The starting design is a nanobody modelled against an antibiotic biosynthesis monooxygenase from Gammaproteobacteria.

Target sequence: MSQILKNLPVGSYAVIFPSISSGVDEEGHEKMLAELYGRVQEIEGFLGLESAPGSPFKLAVAYFDSLESINTWRQNSKHIAAKEKARSTWLEDWQIRICRIEDIYGK

Starting nanobody: EVQLVESGGGQVETGGSLRLSCQASGSITSFEFMAWFRQRPGKEREFVATIFNRGGSTTYGSSVKGRFTISRDNAKSTVYLQMNSLKPEDTAVYYCYAFASGYNSWGQGTQVTVSS

Structure prediction before any mutation:
């Protein structure tokens, strides 16, 4: 049931998360992924999440209405990661890129 | 819109078993994963179990691993949570969750109460 998110406003923020899996402890990684994806839904200002699952490369983009809501999610995600194995166990490489959306067009 | 409806909650004694069901109004095979979360009194919602569509892999929260089993029946569009060896700490509202890119759905929850 994948969809392209609609009604994202110009000026909202994209948090872009490319990663390369290490292949270590896939069970723990899947648990953390499901927990984070379920928990981010509760963040005020969260607008949606689009993902391209894969192995070893994965790409996820979370959308937020403000830098403040991104910071709230960042603090919550640190708590979840601290309860599970460190992100360095599961990911060989990763980045987070925080971008403001300047224009939207398409179908 | 896919709706999720939980059932099977209720009251059970310590050591007992319950099976929760989550029926979707549409196909569950298009979701990346389905999961159970729970909210214990006064606590934040917490992860319980997940089943991924591709490969069918399952994972569990540490407090329930070995006691709970998540499974699915694609033909009935239903995900299950078999809960064995229940403890008072398992008392919570249990929520079904389904995720796909750009879309997600939560059920309204079903109460499980484990008495001493």
């Amino acid at each position: 049931m994948s969809q392209i998110l609609k009604n994202l406003p110009v000026g909202s923020y994209a948090v872009i998360f490319p990663s390369i899996s290490s292949g270590v402890d896939e069970e723990g990684h899947e648990k953390m992924l499901a927990e984070l994806y379920g928990r981010v839904q509760e963040i005020e200002g969260f607008l949606g999440l689009e993902s391209a699952p894969g192995s070893p490369f994965k790409l996820a983009v979370a959308y937020f209405d403000s830098l403040e809501s991104i910071n709230t999610w960042r603090q919550n995600s640190k708590h979840i990661a601290a309860k599970e194995k460190a992100r360095s166990t599961w990911l060989e490489d990763w980045q987070i890129r925080i971008c403001r959306i300047e224009d939207i067009y398409g179908k | 819109e896919v709706q999720l409806v939980e059932s099977g909650g209720g009251q059970v004694e310590t050591g007992g078993s319950l099976r929760l069901s989550c029926q979707a109004s549409g196909s569950i095979t298009s979701f990346e994963f389905m999961a159970w979360f729970r909210q214990r009194p006064g606590k934040e919602r917490e992860f319980v179990a997940t089943i991924f569509n591709r490969g069918g892999s399952t994972t569990y929260g540490s407090s329930v691993k070995g006691r709970f089993t998540i499974s699915r029946d694609n033909a009935k569009s239903t995900v299950y949570l078999q809960m064995n060896s229940l403890k008072p700490e398992d008392t919570a509202v249990y929520y079904c969750y389904a995720f796909a890119s750009g879309y997600n759905s939560w059920g309204q929850g079903t109460q499980v109460t484990v008495s001493s």

The nanobody's framework and CDR2 lie along a target helix running from about Glu26 to Glu42. Its CDR1 and CDR3 touch that helix too, and reach the target's N-terminus and the strand carrying Leu49 to Ser51. Residues are numbered sequentially along each chain, without an antibody numbering scheme. All structures and binding effects here are computed predictions, not measurements. Every substitution is in the nanobody, and each mutant is built from and compared with the baseline, the best design so far.

Do Thr29→Ser, Glu32→Phe and Phe52→Ile together damage binding? In CDR1, Thr29 has no lasting contact, while Glu32 hydrogen-bonds to target Ser51 and rests on Pro53. Phe52, in CDR2, lies against target Glu30. They do: predicted binding suffers badly. The mutant finds no reliable placement. Phenylalanine cannot make the glutamate's hydrogen bond, but the blame cannot be pinned on one substitution.

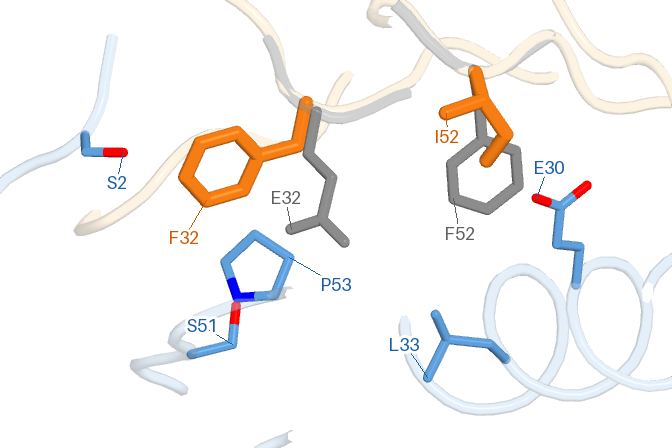
Glu32→Phe and Phe52→Ile overlaid on the baseline pose near target Glu30, Ser51 and Pro53, with old side chains gray, new ones orange and target residues blue. The close-ups each come from a single predicted structure, whose polar contacts are dashed; the text goes by what most predictions agree on, which may be fewer bonds.

Gain, loss or no change from Tyr97→His? This CDR3 tyrosine sits against Gly38 and Gln41 of the target helix and hydrogen-bonds to Gln41. A large predicted loss. Histidine only grazes target Tyr37 and Gln41, probably because its smaller, more polar ring covers this surface poorly.

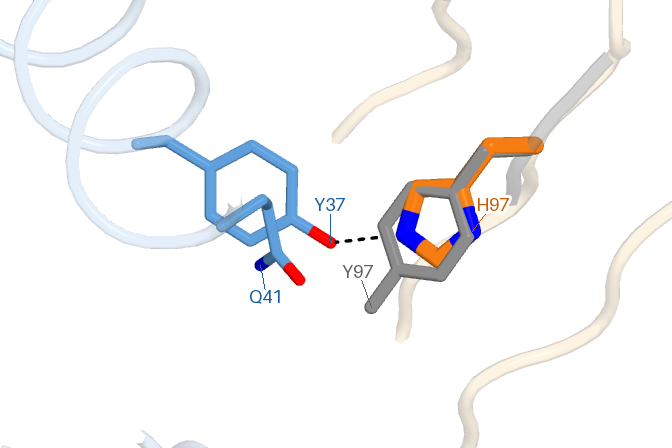
Tyr97→His near target Tyr37 and Gln41, with the baseline nanobody overlaid on the mutant's pose.

Is binding preserved with Phe33→Leu, Ser57→Arg and Ser101→Asn? Phe33, in CDR1, covers target Ala34 and Tyr37, and Ser57, in CDR2, hydrogen-bonds to Glu30. Ser101, in CDR3, fits against target Glu50 and Ser51 and hydrogen-bonds to the backbones of Gln3 and Ser51. No, the prediction is sharply reduced. No convincing complex forms. Enlarging the serines may crowd the interface, though the lost ring could matter as much.

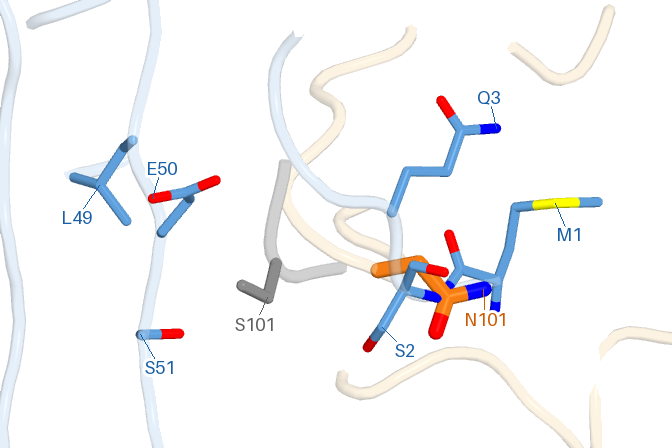
Ser101→Asn overlaid on the baseline pose among target Gln3, Glu50 and Ser51.

Are Phe33→Val, Phe99→Leu and Ser101→Ile likely to strengthen binding? Phe33 and CDR3's Phe99 both touch target Tyr37, Phe99 also reaches Leu49, and Ser101 holds the neighbouring strand. No, they are predicted to weaken it greatly. The pose becomes uncertain. Two aromatic rings and a hydroxyl go at once, so their effects cannot be separated.

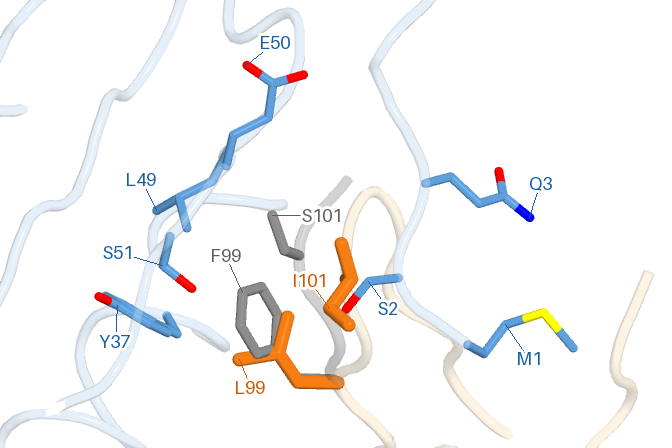
Ser101→Ile and Phe99→Leu overlaid on the baseline pose near target Gln3, Tyr37, Leu49 and Ser51.

Do Phe33→Leu, Phe99→Leu and Ser101→Thr harm binding? These replace the same rings beside target Tyr37 and the same serine beside Ser51. They do, severely, in the model. The mutant has no dependable pose. Threonine keeps a hydroxyl and leucine stays hydrophobic, which suggests that shape matters at one or more of these sites.

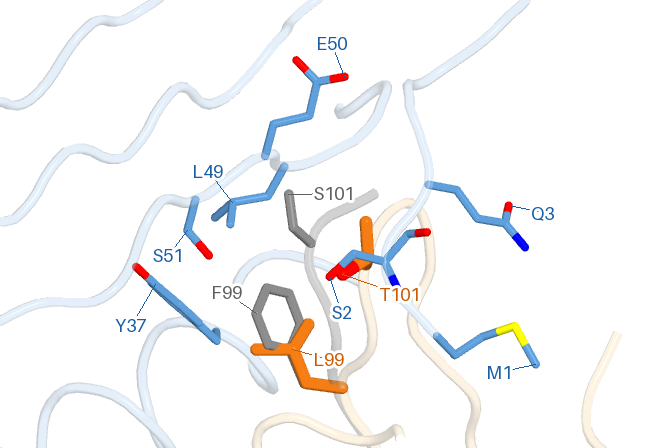
Ser101→Thr and Phe99→Leu overlaid on the baseline pose near target Gln3, Tyr37, Leu49 and Ser51.

Gain, loss or no change from Phe99→Val alone? The phenylalanine spans Tyr37 on the target's helix and Leu49 on its strand. A steep computed loss. The nanobody no longer settles convincingly, probably because valine is too short to bridge the two.

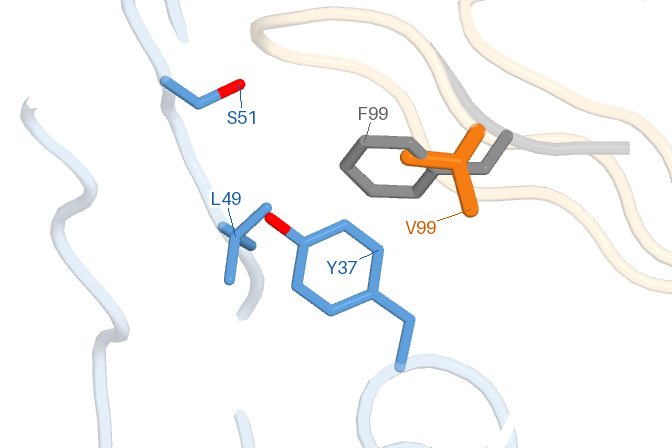
Phe99→Val beside target Tyr37, Leu49 and Ser51.

Does binding survive Phe33→Leu, Thr59→Arg and Tyr97→Lys? All three positions face the target helix: Phe33 at Ala34 and Tyr37, CDR2's Thr59 at Glu27 and Lys31, and Tyr97 at Gly38 and Gln41. No, it is predicted to fall a long way. No trustworthy placement emerges. Flexible, charged side chains may suit these close contacts poorly, but no single culprit is established.

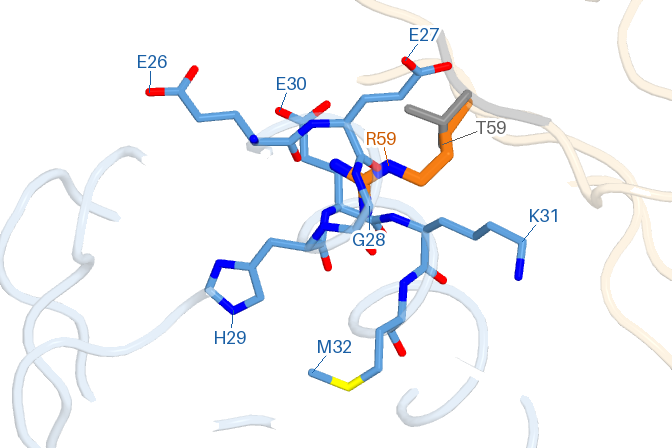
Thr59→Arg overlaid on the baseline pose near target Glu27, Glu30 and Lys31.

Is Gly102→Glu likely to strengthen binding? This CDR3 glycine makes a backbone-to-backbone hydrogen bond with target Leu49. No, the model expects much weaker binding. It cannot place the mutant with confidence. Glycine takes little room and allows unusual backbone angles, and either property may be needed this close to the strand.

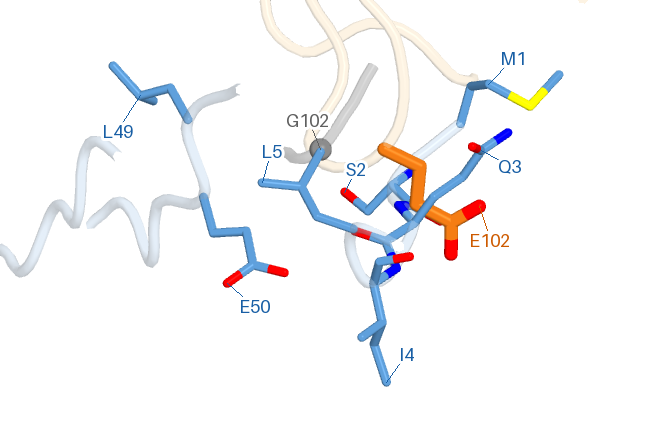
Gly102→Glu overlaid on the baseline pose near target Gln3, Leu5, Leu49 and Glu50.

Does Phe99→Lys, replacing the ring against target Tyr37 and Leu49, damage binding? It does, and the predicted damage is large. The complex is left without a clear pose. Lysine has the length that valine lacks, but it probably brings a charge to a patch that favors a broad nonpolar face.

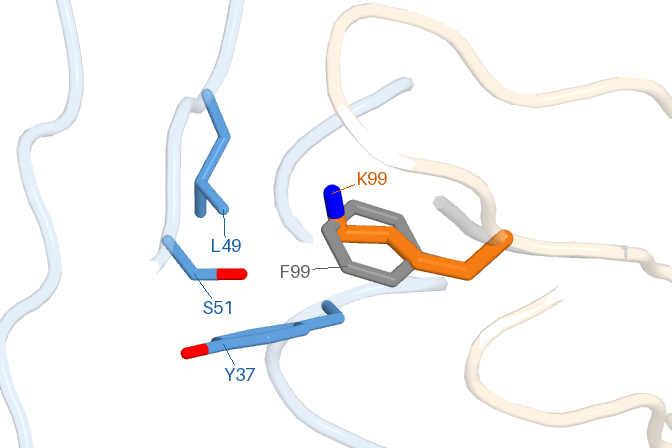
Phe99→Lys overlaid on the baseline pose beside target Tyr37, Leu49 and Ser51.

Gain, loss or no change from Glu32→Asp? The glutamate hydrogen-bonds to target Ser51 and leans on Pro53. A predicted loss. Aspartate merely brushes target Ser2 and Ser51. The charge is the same, so a side chain one carbon shorter seems to lack the reach.

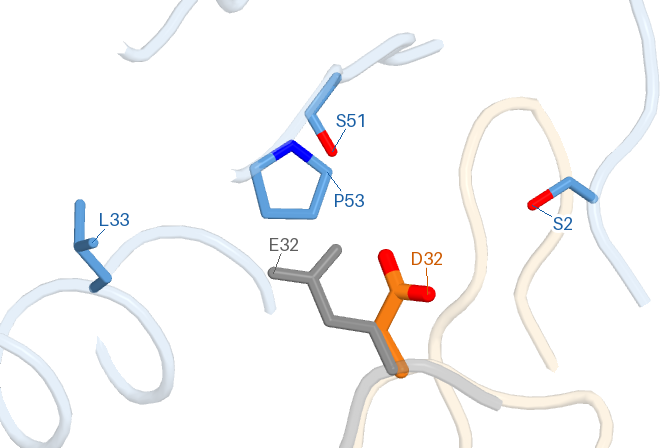
Glu32→Asp near target Ser2, Ser51 and Pro53.

Is binding preserved in the Asn104→Ser mutant? This CDR3 asparagine makes only glancing contact with target Gln41. Preserved and improved, by prediction. Serine hydrogen-bonds to Gln41, its compact hydroxyl apparently fitting where the amide does not. This mutant becomes the baseline.

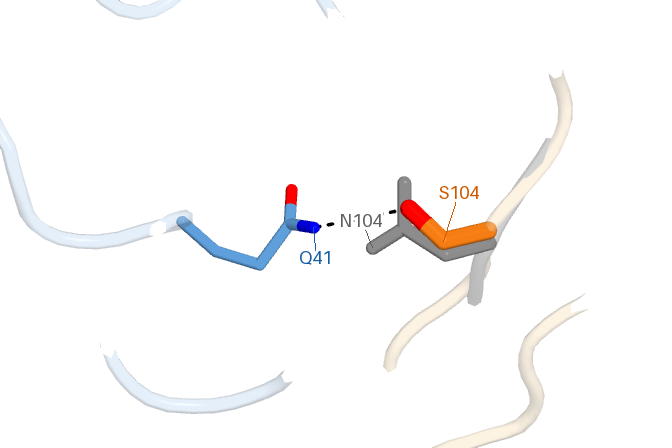
Asn104→Ser beside target Gln41.

Is Tyr103→Ser likely to strengthen binding? This CDR3 tyrosine lies against Met1 and Gln3 at the target's N-terminus. No, it is expected to weaken it greatly. Serine still touches Gln3 and gains a hydrogen bond to the Met1 backbone, but that apparently cannot replace the ring's packing against the methionine. Tyr103 stays.

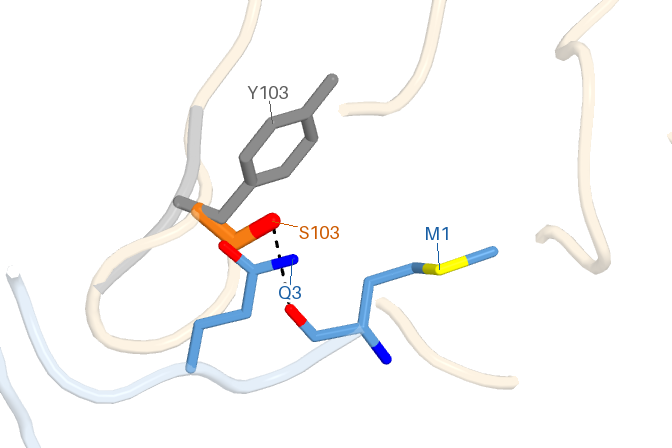
Tyr103→Ser beside target Met1 and Gln3.

Does Ser101→Ile on its own damage binding? The serine nestles against target Glu50 and Ser51, bonding to the backbones of Gln3 and Ser51. It does: computed binding drops sharply. No credible pose remains, so this substitution is harmful even with Phe33 and Phe99 intact. A branched side chain without a hydroxyl probably fits this tight, polar spot badly.

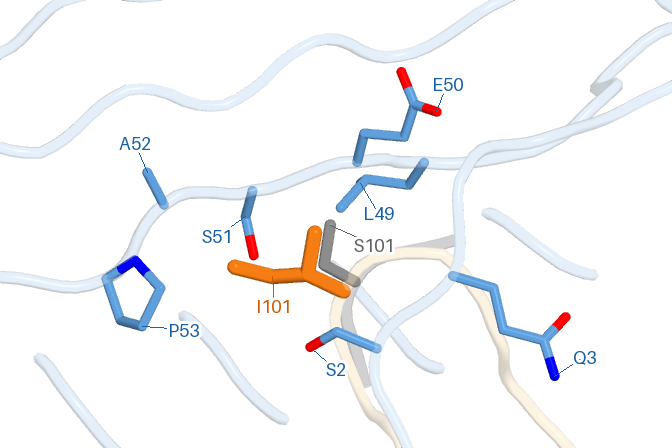
Ser101→Ile overlaid on the baseline pose among target Gln3, Glu50 and Ser51.

Gain, loss or no change from Glu32→Lys, Phe52→Met and Tyr97→Ser? Glu32 meets target Ser51 and Pro53, and Phe52 covers Glu30 and Leu33. In this baseline, Tyr97 lies over target Tyr37, Gly38 and Gln41, hydrogen-bonding to Gln41 and the Tyr37 backbone. A heavy predicted loss. The placement is unresolved. Reversing a charge near target Lys58 could contribute, as could removing either ring.

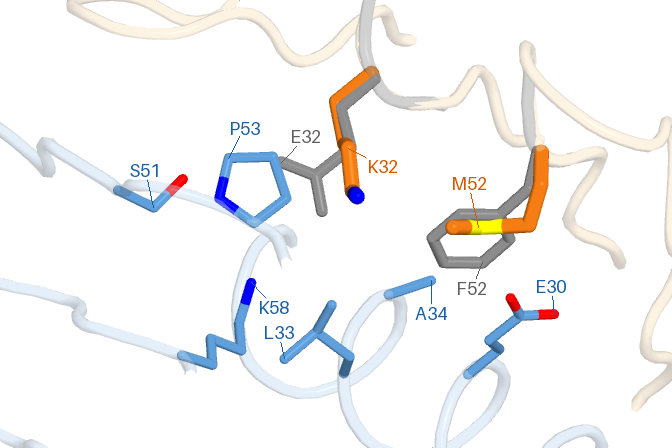
Glu32→Lys and Phe52→Met overlaid on the baseline pose near target Glu30, Leu33, Ser51, Pro53 and Lys58.

Is binding preserved with Tyr97→Phe? The substitution removes the hydroxyl from the residue that hydrogen-bonds to target Gln41 and the Tyr37 backbone. Yes, and it is predicted to improve. Phenylalanine loses those bonds but still covers Tyr37, Gly38 and Gln41. Set beside the histidine mutant, this suggests that a large nonpolar ring is what counts, although the contacts do not show why losing the hydroxyl helps. Phe97 joins Ser104 in the baseline.

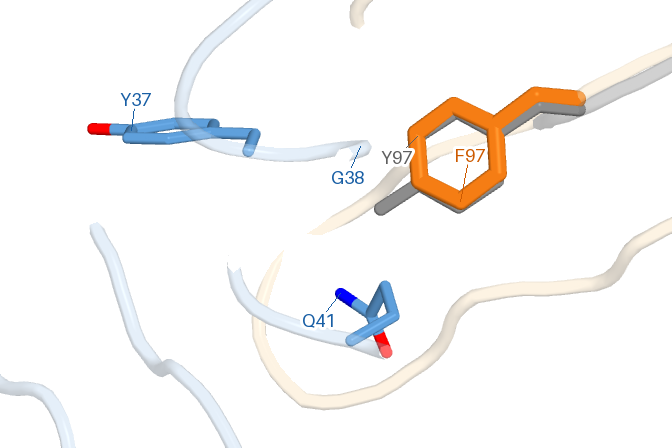
Tyr97→Phe against target Tyr37, Gly38 and Gln41.

Are Arg54→Ser, Gly55→Arg and Thr59→Ser, all in CDR2, likely to strengthen binding? Neither Arg54 nor Gly55 has a persistent contact, while Thr59 rests on target Glu27 and Lys31. Yes, the prediction is stronger. Arg55 forms salt bridges with target Glu26 and Glu30. Ser59 hydrogen-bonds to the Glu27 backbone and still touches Lys31, while Ser54 stays out of contact. Bringing a positive charge to the helix's acidic end is a plausible reason, but no substitution is tested alone. All three enter the baseline.

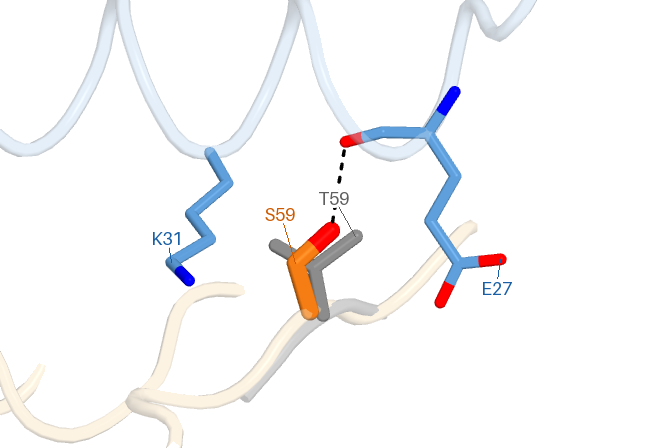
Thr59→Ser beside target Glu27 and Lys31.

Does Phe99→Leu by itself damage binding? The ring still spans target Tyr37 and Leu49. It does; modelled binding suffers. Leucine keeps the Tyr37 contact but loses Leu49. Together with valine and lysine, it suggests that this site needs both nonpolar character and phenylalanine's reach. Phe99 stays.

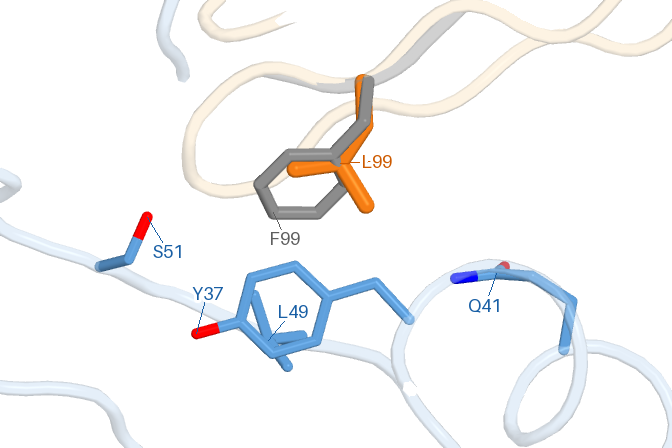
Phe99→Leu near target Tyr37, Gln41, Leu49 and Ser51.

The best design overall carries Arg54→Ser, Gly55→Arg, Thr59→Ser, Tyr97→Phe and Asn104→Ser. It is predicted to bind far better than the starting design, and its interface is modelled with confidence.

Final nanobody: EVQLVESGGGQVETGGSLRLSCQASGSITSFEFMAWFRQRPGKEREFVATIFNSRGSTSYGSSVKGRFTISRDNAKSTVYLQMNSLKPEDTAVYYCFAFASGYSSWGQGTQVTVSS

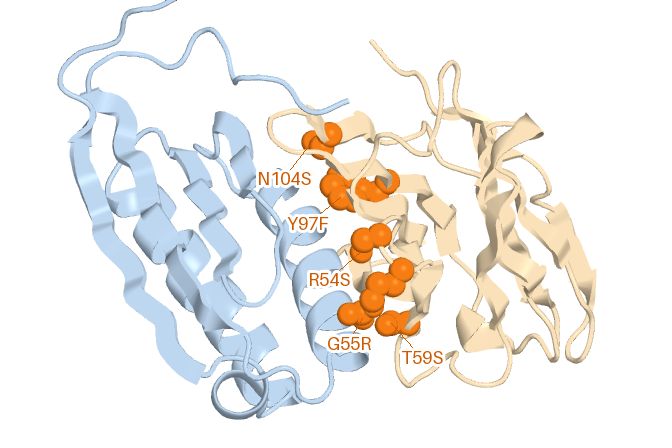
The whole final complex, with the target pale blue, the nanobody pale orange and side chains that differ from the start as orange spheres.

For this target, the predictions favor aromatic cover in CDR3: Phe97 over the target helix at Tyr37, Gly38 and Gln41, Phe99 reaching from Tyr37 to Leu49, and Tyr103 against Met1 and Gln3. Between these rings they favor small residues, with Ser101 and Gly102 bonding to the target's backbone. The nanobody's Phe33 and Phe52 also pack on the helix, though neither is changed in isolation.

Around that core, they favor polar side chains of the proper length. The nanobody's Ser104 meets target Gln41, and its Glu32 reaches Ser51 and, in the final model, forms a salt bridge with Lys58. Arg55 and Ser59, supported as a group with Ser54, face the acidic end of the helix. The untested framework residues Glu44 and Arg45 pair with target Arg39 and Glu42 at the other end.

The predictions argue against smaller or more polar replacements for the CDR3 rings, bulk at nanobody positions 101 and 102, and a shorter acid at 32. They also caution against judging by hydrogen bonds alone: Ser103 gains one and fares much worse, while Phe97 gives them up and fares better.